Side-chain replacements in a minibinder against a Megasphaera protein

The target is a helix-turn-helix domain-containing protein from Megasphaera.

Target sequence: MGRKKRVPLNPWETAYTTREDGHYIRLGDSFLESKAVQGLNHATFRVLIQMIKACAGKKEFTFSRPYYTQKCGLQNRTVIRAVDELEEKGFIKVVHEKYSRTGNKYAWSNDWKGRK

Starting binder sequence: GAEEFIKEIEELVKKNKSKLLTKLLKFLLKDIKDDDPELYKRLKSLLKRYSKSSSSSSNYVEIPFSSIDKIFKIIRKYEEEKNSQ

A model of the two together, with the target as the first chain:
């Protein structure tokens, strides 16, 4: 009855669906109810959600300030601060500084889970 | 305006009826509390209504890309209307 499932997706991973909606993001209660996520600035949370969508389940992704200012409805400075907060709180790590003219390359990190 | 915004959010919440979706939306829409307290009060009431009637026992919520796009389009439209007065 309680059989082992396939390896569960991380909160930021997406899974392909055969439904009309196509791809989706999956967010767990342990993620959404964690003190780490609940303590995020609201603008930072907008950026995080868009990153999860844009990365499409990949472990590494590029960051583009113009993309996220437009997608999140935020000013450039606010997006910069949001990325700094995500890095400081252990959600992402820099893998390549100045990867492009508009930003770094990041990888997802689980460090937010271990900080408390 | 505001009525269309509420209607769009209500349709999304009806589709999922999830405690986790309600928490997600409350967090994403938090800016409205300072900018339009009356609209925020209506949003909170709406989200509370569907949270109480939730039938989901799932430990996660799955949100289609199209729904994410719609939520952020709604947020951007609200921000644009606020800025143009």
């Amino acid at each position: 009855m309680g059989r082992k499932k396939r390896v569960p997706l991380n909160p930021w991973e997406t899974a392909y669906t055969t439904r009309e909606d196509g791809h989706y993001i999956r967010l767990g209660d342990s993620f959404l109810e964690s003190k780490a996520v609940q303590g995020l600035n609201h603008a930072t949370f907008r950026v995080l959600i868009q990153m999860i969508k844009a990365c499409a389940g990949k472990k590494e992704f590029t960051f583009s300030r113009p993309y996220y200012t437009q997608k999140c409805g935020l000013q450039n400075r606010t997006v910069i601060r949001a990325v700094d907060e995500l890095e400081e709180k252990g959600f992402i790590k820099v893998v390549h500084e100045k990867y492009s003219r508009t930003g770094n390359k990041y990888a997802w990190s689980n460090d937010w889970k271990g900080r408390k | 305006g505001a009525e269309e915004f509420i209607k769009e959010i209500e349709e999304l919440v009806k589709k999922n009826k999830s405690k986790l979706l309600t928490k997600l939306l409350k967090f994403l829409l938090k800016d409205i509390k300072d900018d339009d307290p009356e609209l925020y009060k209506r949003l909170k009431s709406l989200l509370k209504r569907y949270s109480k009637s939730s039938s989901s026992s799932s430990n996660y919520v799955e949100i289609p890309f199209s729904s994410i796009d719609k939520i952020f389009k709604i947020i951007r439209k609200y921000e644009e209307e606020k800025n143009s007065q």

All structures and binding effects here are model predictions, and experiments might show otherwise.

The first step combines N59K, F65H and N83A. The binder's loop residue Asn59 makes a backbone hydrogen bond with target Asp29. Helical Phe65 makes one with target His23 and packs against His23, Tyr24, Ile25 and Lys53, while Asn83 has no lasting contact. The combination is predicted to boost binding and becomes the parent sequence, the best design so far, on which new replacements are made. Both backbone bonds survive, though His65 no longer reaches target Ile25. Histidine may suit this partly polar site, but the contacts do not explain the gain or assign it to one replacement.

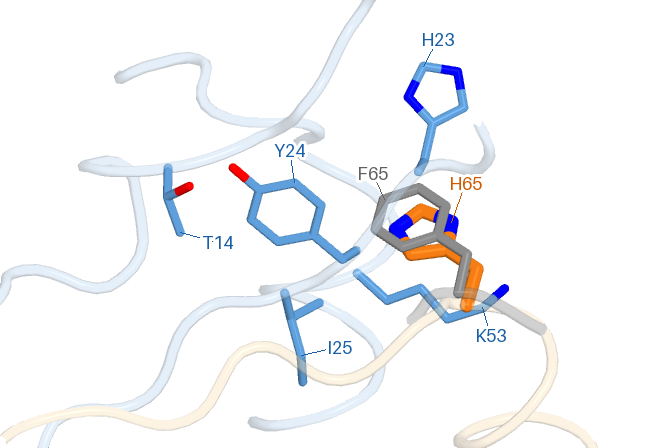
F65H, with the old side chain gray, the new one orange, and target residues including His23, Tyr24, Ile25 and Lys53 blue. Here and below, any dashes link polar atoms that lie close in one sampled model; a bond that most other predictions lack is treated as absent in the text.

Next come Y60W, I63V and F72V. On the binder's strand, Tyr60 lies against target Arg26 and Ile63 pairs with the backbone of target Ile25. Helical Phe72 sits among the target's Arg46, Ile49, Gln50 and Cys72. The modelled interaction gets much weaker, and the parent sequence stays. The strand contacts persist, but Val72 loses target Ile49 and Gln50. Valine is probably too small for that site, although the strand replacements may share the cost.

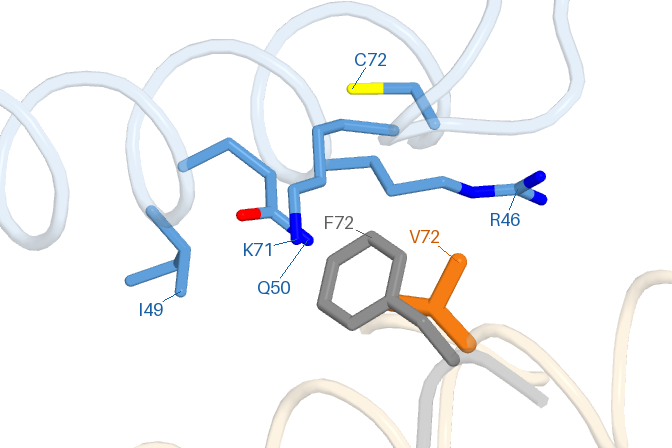
F72V beside target Arg46, Ile49, Gln50 and Cys72.

The third step makes E62M and R76I. The binder's strand residue Glu62 touches target Tyr24 and forms a salt bridge with target Arg26, while helical Arg76 only grazes target Gln70. This variant is more likely to bind, by the model, and both replacements are carried forward. Met62 rests against Tyr24 and Arg26 without the salt bridge, and Ile76 settles onto target Cys72 and Gly73. Better nonpolar packing at either position could account for the gain.

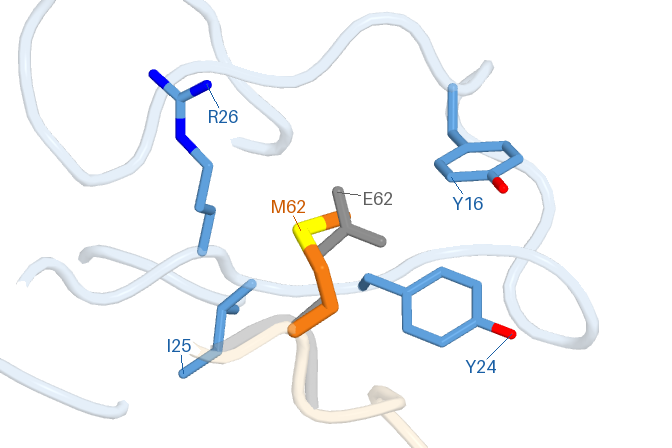
E62M with target Tyr16, Tyr24, Ile25 and Arg26.

K59Y and I76K then revisit the binder's Lys59, bonded to the backbone of target Asp29, and Ile76, which covers target Cys72 and Gly73. The pair is predicted to diminish binding and is dropped. Those contacts remain, and Lys76 even adds a hydrogen bond to the backbone of target Gln70. Perhaps this patch prefers a nonpolar partner to a positive charge, but an effect of Tyr59 cannot be excluded.

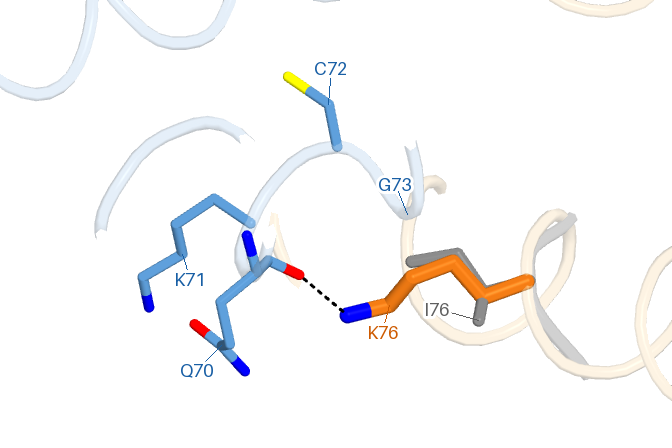
I76K near target Gln70, Lys71, Cys72 and Gly73.

The fifth step is I63Q alone, at the strand position that hydrogen-bonds to the backbone of target Ile25. The variant is far less likely to bind, by the model, so isoleucine stays. Gln63 keeps the bond, but the binder's Leu20 loses target Asp29, and its Leu28 and Asp31 lose their packing and salt bridge, respectively, with target Arg46. These distant changes suggest that the hydrophobic, beta-branched isoleucine helps hold the binder's strand and helix in position.

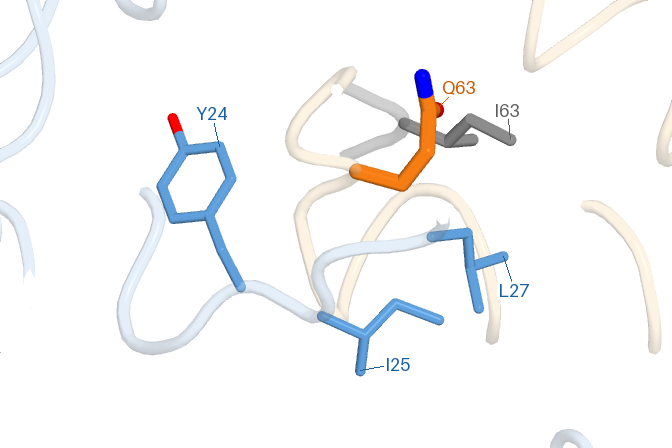
I63Q alongside target Tyr24, Ile25 and Leu27.

K23W and H65E follow. The binder's helical Lys23 leans on target Glu33, and its His65 contacts target His23, Tyr24 and Lys53. The modelled interaction gets weaker, and neither is kept. Trp23 extends to target Leu32 and Gln38, but Glu65 loses Tyr24, and the salt bridge from binder Asp31 to target Arg46 disappears. Losing the ring at 65 or the positive charge beside Glu33 may outweigh the tryptophan's extra surface.

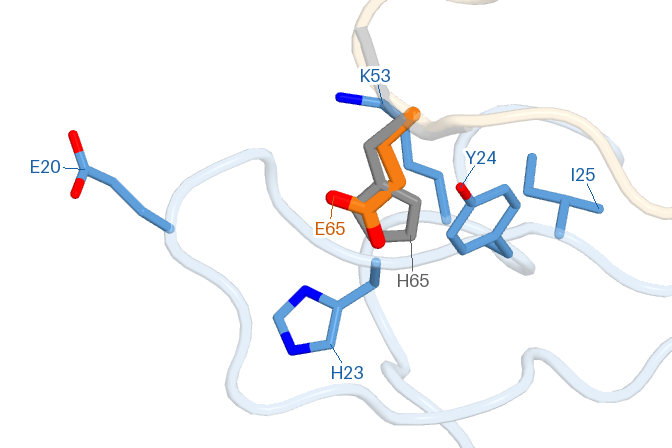
H65E among target Glu20, His23, Tyr24 and Lys53.

The seventh step brings F27I, D69Y and F72S, all in binder helices. Phe27 spans the target's Val37, Gln38, Leu40, His42 and Phe45, Asp69 forms a salt bridge with target Lys53, and Phe72 occupies the site around target Ile49. The set is predicted to diminish binding sharply and is discarded. The model cannot place this binder reliably, so there are no new contacts to interpret. Removing both phenylalanines and a charge pair together plausibly costs too much, but their shares are unknown.

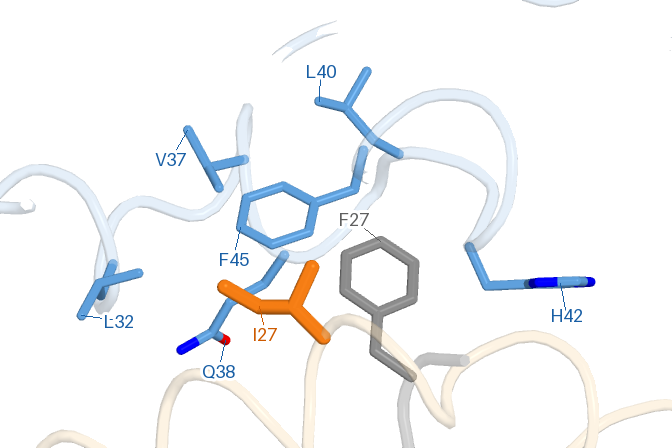
F27I with target Val37, Gln38, Leu40, His42 and Phe45.

D31N and D69L change two acidic helix residues. The binder's Asp31 hydrogen-bonds to target His42 and pairs with target Arg46, while Asp69 pairs with target Lys53. By the model, the variant is much less likely to bind, and the parent sequence stands. No dependable binding geometry emerges. Neither new side chain can form a salt bridge, so a poorer charge match to this basic surface is a reasonable guess.

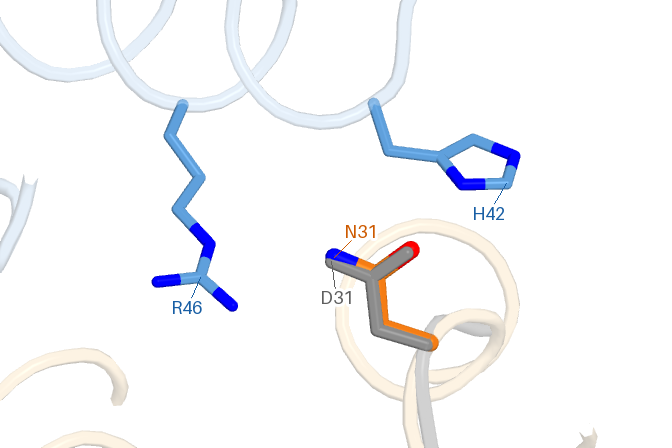
D31N, with the variant laid onto the parent's pose, near target His42 and Arg46.

The ninth step introduces I63W, P64I and I75W. In the binder's strand, Ile63 pairs with target Ile25 and Pro64 rests on target Tyr24, while helical Ile75 just brushes target Arg46. The modelled interaction gets far weaker, and nothing is carried forward. The arrangement of the complex becomes uncertain. Bulky tryptophans could crowd the binder's own fold, and removing proline could reshape the end of the strand.

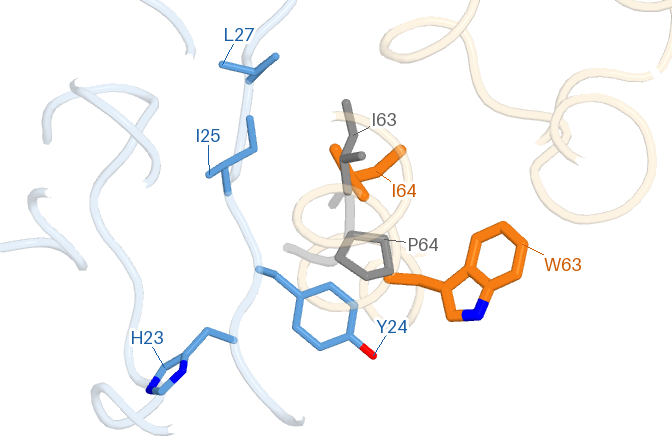
I63W and P64I, superimposed on the parent's pose, with target His23, Tyr24, Ile25 and Leu27.

I75Q is then tried by itself, again at the helix position with only a glancing contact to target Arg46. It is predicted to diminish binding, so Ile75 remains. Gln75 touches Arg46 just as lightly, leaving the result unexplained by contacts. Isoleucine may instead support hydrophobic packing within the binder.

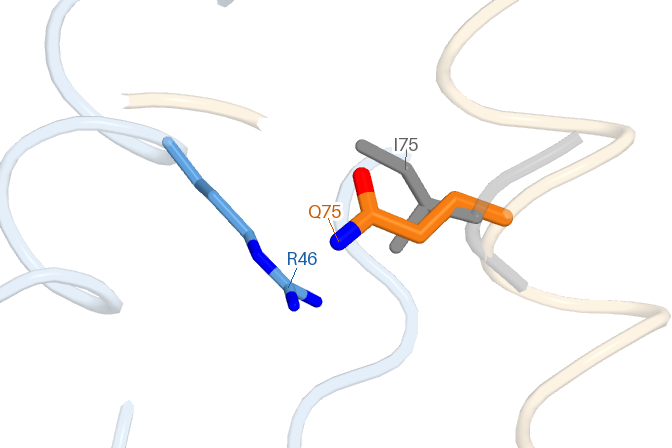
I75Q and target Arg46.

The eleventh step combines L28I, I63S and P64G. The binder's helical Leu28 lies against target Phe45 and Arg46, while Ile63 and Pro64 meet target Ile25 and Tyr24, respectively. The variant is far less likely to bind, by the model, and is set aside. Its placement is too doubtful to give contacts. Serine and glycine probably loosen the strand, and the effect of Ile28 cannot be separated from theirs.

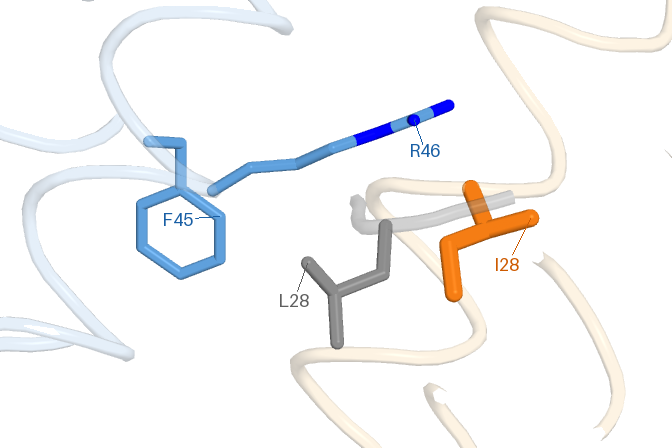
L28I, overlaid on the parent's pose, beside target Phe45 and Arg46.

F27L comes next, changing only the binder ring that spans target Val37, Gln38, Leu40, His42 and Phe45. The modelled interaction gets stronger, and the replacement joins the parent sequence. The leucine touches just Gln38 and Phe45, but the binder's Lys30 trades its contact with target His42 for hydrogen bonds to the backbone of target Gln38 and Leu40. Binder Asp31 also loses its hydrogen bond to His42. The smaller, still hydrophobic side chain seems to let the helix settle into a better fit.

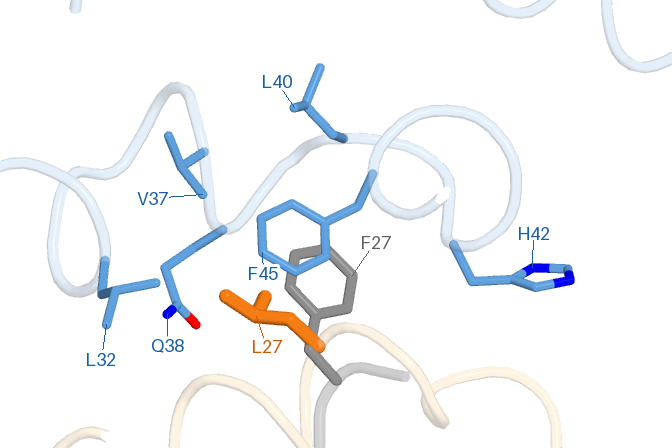
F27L facing target Val37, Gln38, Leu40, His42 and Phe45.

The thirteenth step makes K23F, I68Q and F72E. The binder's Lys23 forms a salt bridge with target Glu33, helical Ile68 nestles against target Ile25, Ile49 and Lys53, and Phe72 also covers Ile49. Together they are predicted to diminish binding greatly, and none is retained. The model finds no trustworthy complex. Polar groups probably make poor partners for those target isoleucines, and phenylalanine cannot replace the salt bridge.

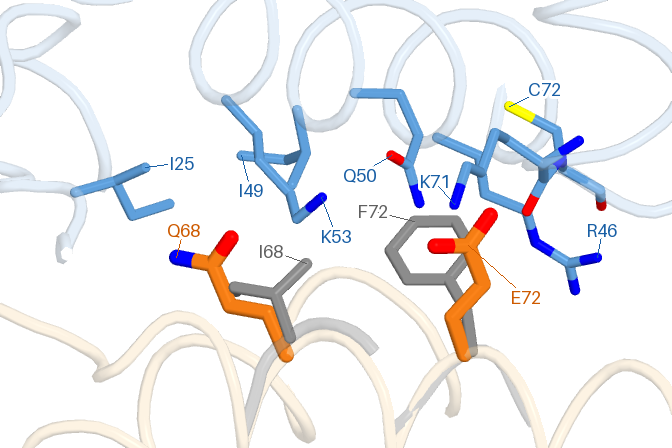
F72E and I68Q, laid onto the parent's pose, with target Ile25, Arg46, Ile49, Gln50 and Lys53.

D31Y, K59S and Y60E follow. The binder's Asp31 now simply rests against target His42, Lys59 bonds to the backbone of target Asp29, and Tyr60 lies along target Arg26. The modelled interaction is about unchanged, so the parent sequence stays. All these contacts persist, Glu60 adds a salt bridge with Arg26, and binder Met62 reaches target Ala15. Either these positions are fairly tolerant in this parent, or gains and losses cancel.

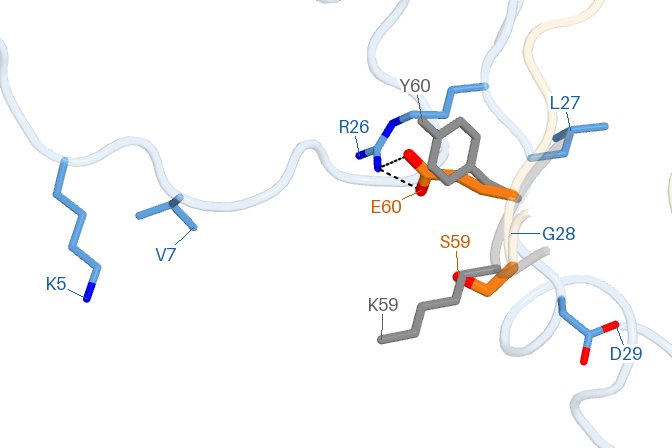
Y60E and K59S near target Arg26, Leu27, Gly28 and Asp29.

The fifteenth step groups L28M, Y60W and I63Q. The binder's Leu28 contacts target Phe45 and Arg46, Tyr60 contacts target Arg26, and Ile63 pairs with target Ile25. The variant is less likely to bind, by the model, and is not adopted. Met28 gains target Ile49 as binder Ile68 loses it, Trp60 adds target Gly28, and Gln63 keeps the backbone bond. Glutamine is the likeliest cause, given its earlier effect alone. The milder loss here could reflect the accompanying replacements or the changed parent.

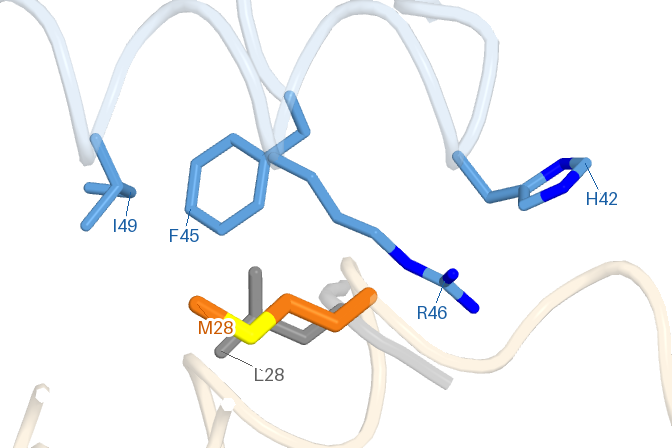
L28M with target His42, Phe45, Arg46 and Ile49.

D34E lengthens a binder helix residue that has no persistent contact with the target. Predicted binding stays about the same, and Asp34 is kept. Glu34 makes no stable contact either, as might be expected for a replacement that preserves charge away from the interface.

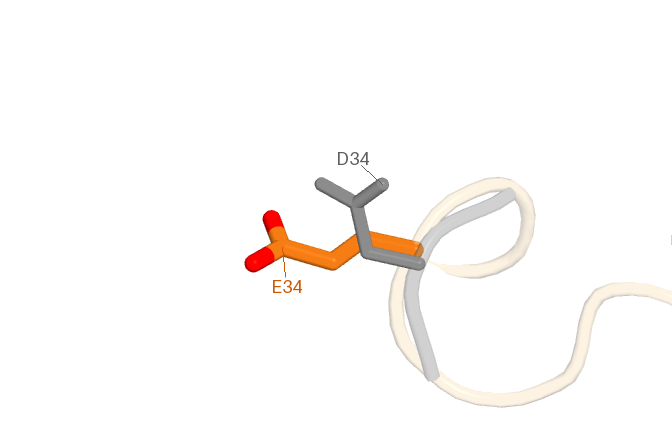
D34E, with no target residue near enough to be drawn.

The best design overall carries F27L, N59K, E62M, F65H, R76I and N83A. By the model, it is far more likely to bind than the starting design, and its interface is predicted with confidence.

Final binder sequence: GAEEFIKEIEELVKKNKSKLLTKLLKLLLKDIKDDDPELYKRLKSLLKRYSKSSSSSSKYVMIPHSSIDKIFKIIIKYEEEKASQ

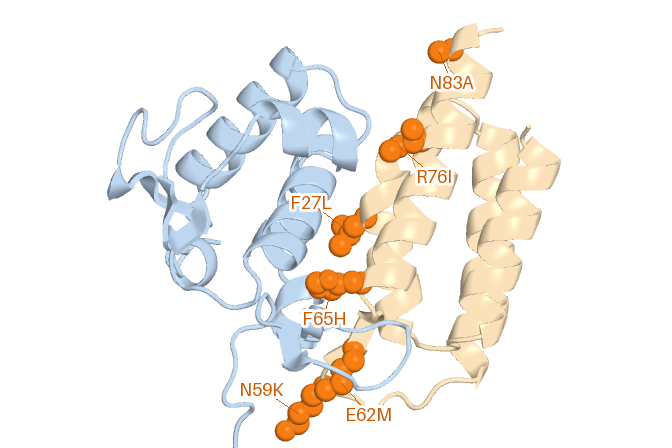
The whole final complex, with the target pale blue, the binder pale orange and side chains that differ from the start as orange spheres.

The predictions favor a binder that pairs backbone to backbone with the target from His23 to Asp29, using binder positions 59, 61, 63 and 65, while its helices cover the neighbouring nonpolar surface. The binder's Leu24, Leu27 and Leu28 gather around target Phe45, and its Ile68 and Phe72 around target Ile49. Single replacements give the clearest preferences: leucine over phenylalanine at 27, and isoleucine over glutamine at 63 and 75. Grouped replacements suggest, less firmly, a large hydrophobic residue at 72, nonpolar ones at 62, 68 and 76, and a ring such as histidine at 65.

Around this packing, the favored design keeps salt bridges from binder Lys23, Asp69 and Glu79 to target Glu33, Lys53 and Arg46, respectively. The predictions argue against putting small or polar residues at 63 and 72, making 68 or 75 polar, or neutralizing Asp31 and Asp69 together. Extra contacts alone do not ensure stronger predicted binding, and side chains that hardly meet the target can still matter, probably by keeping the binder in shape.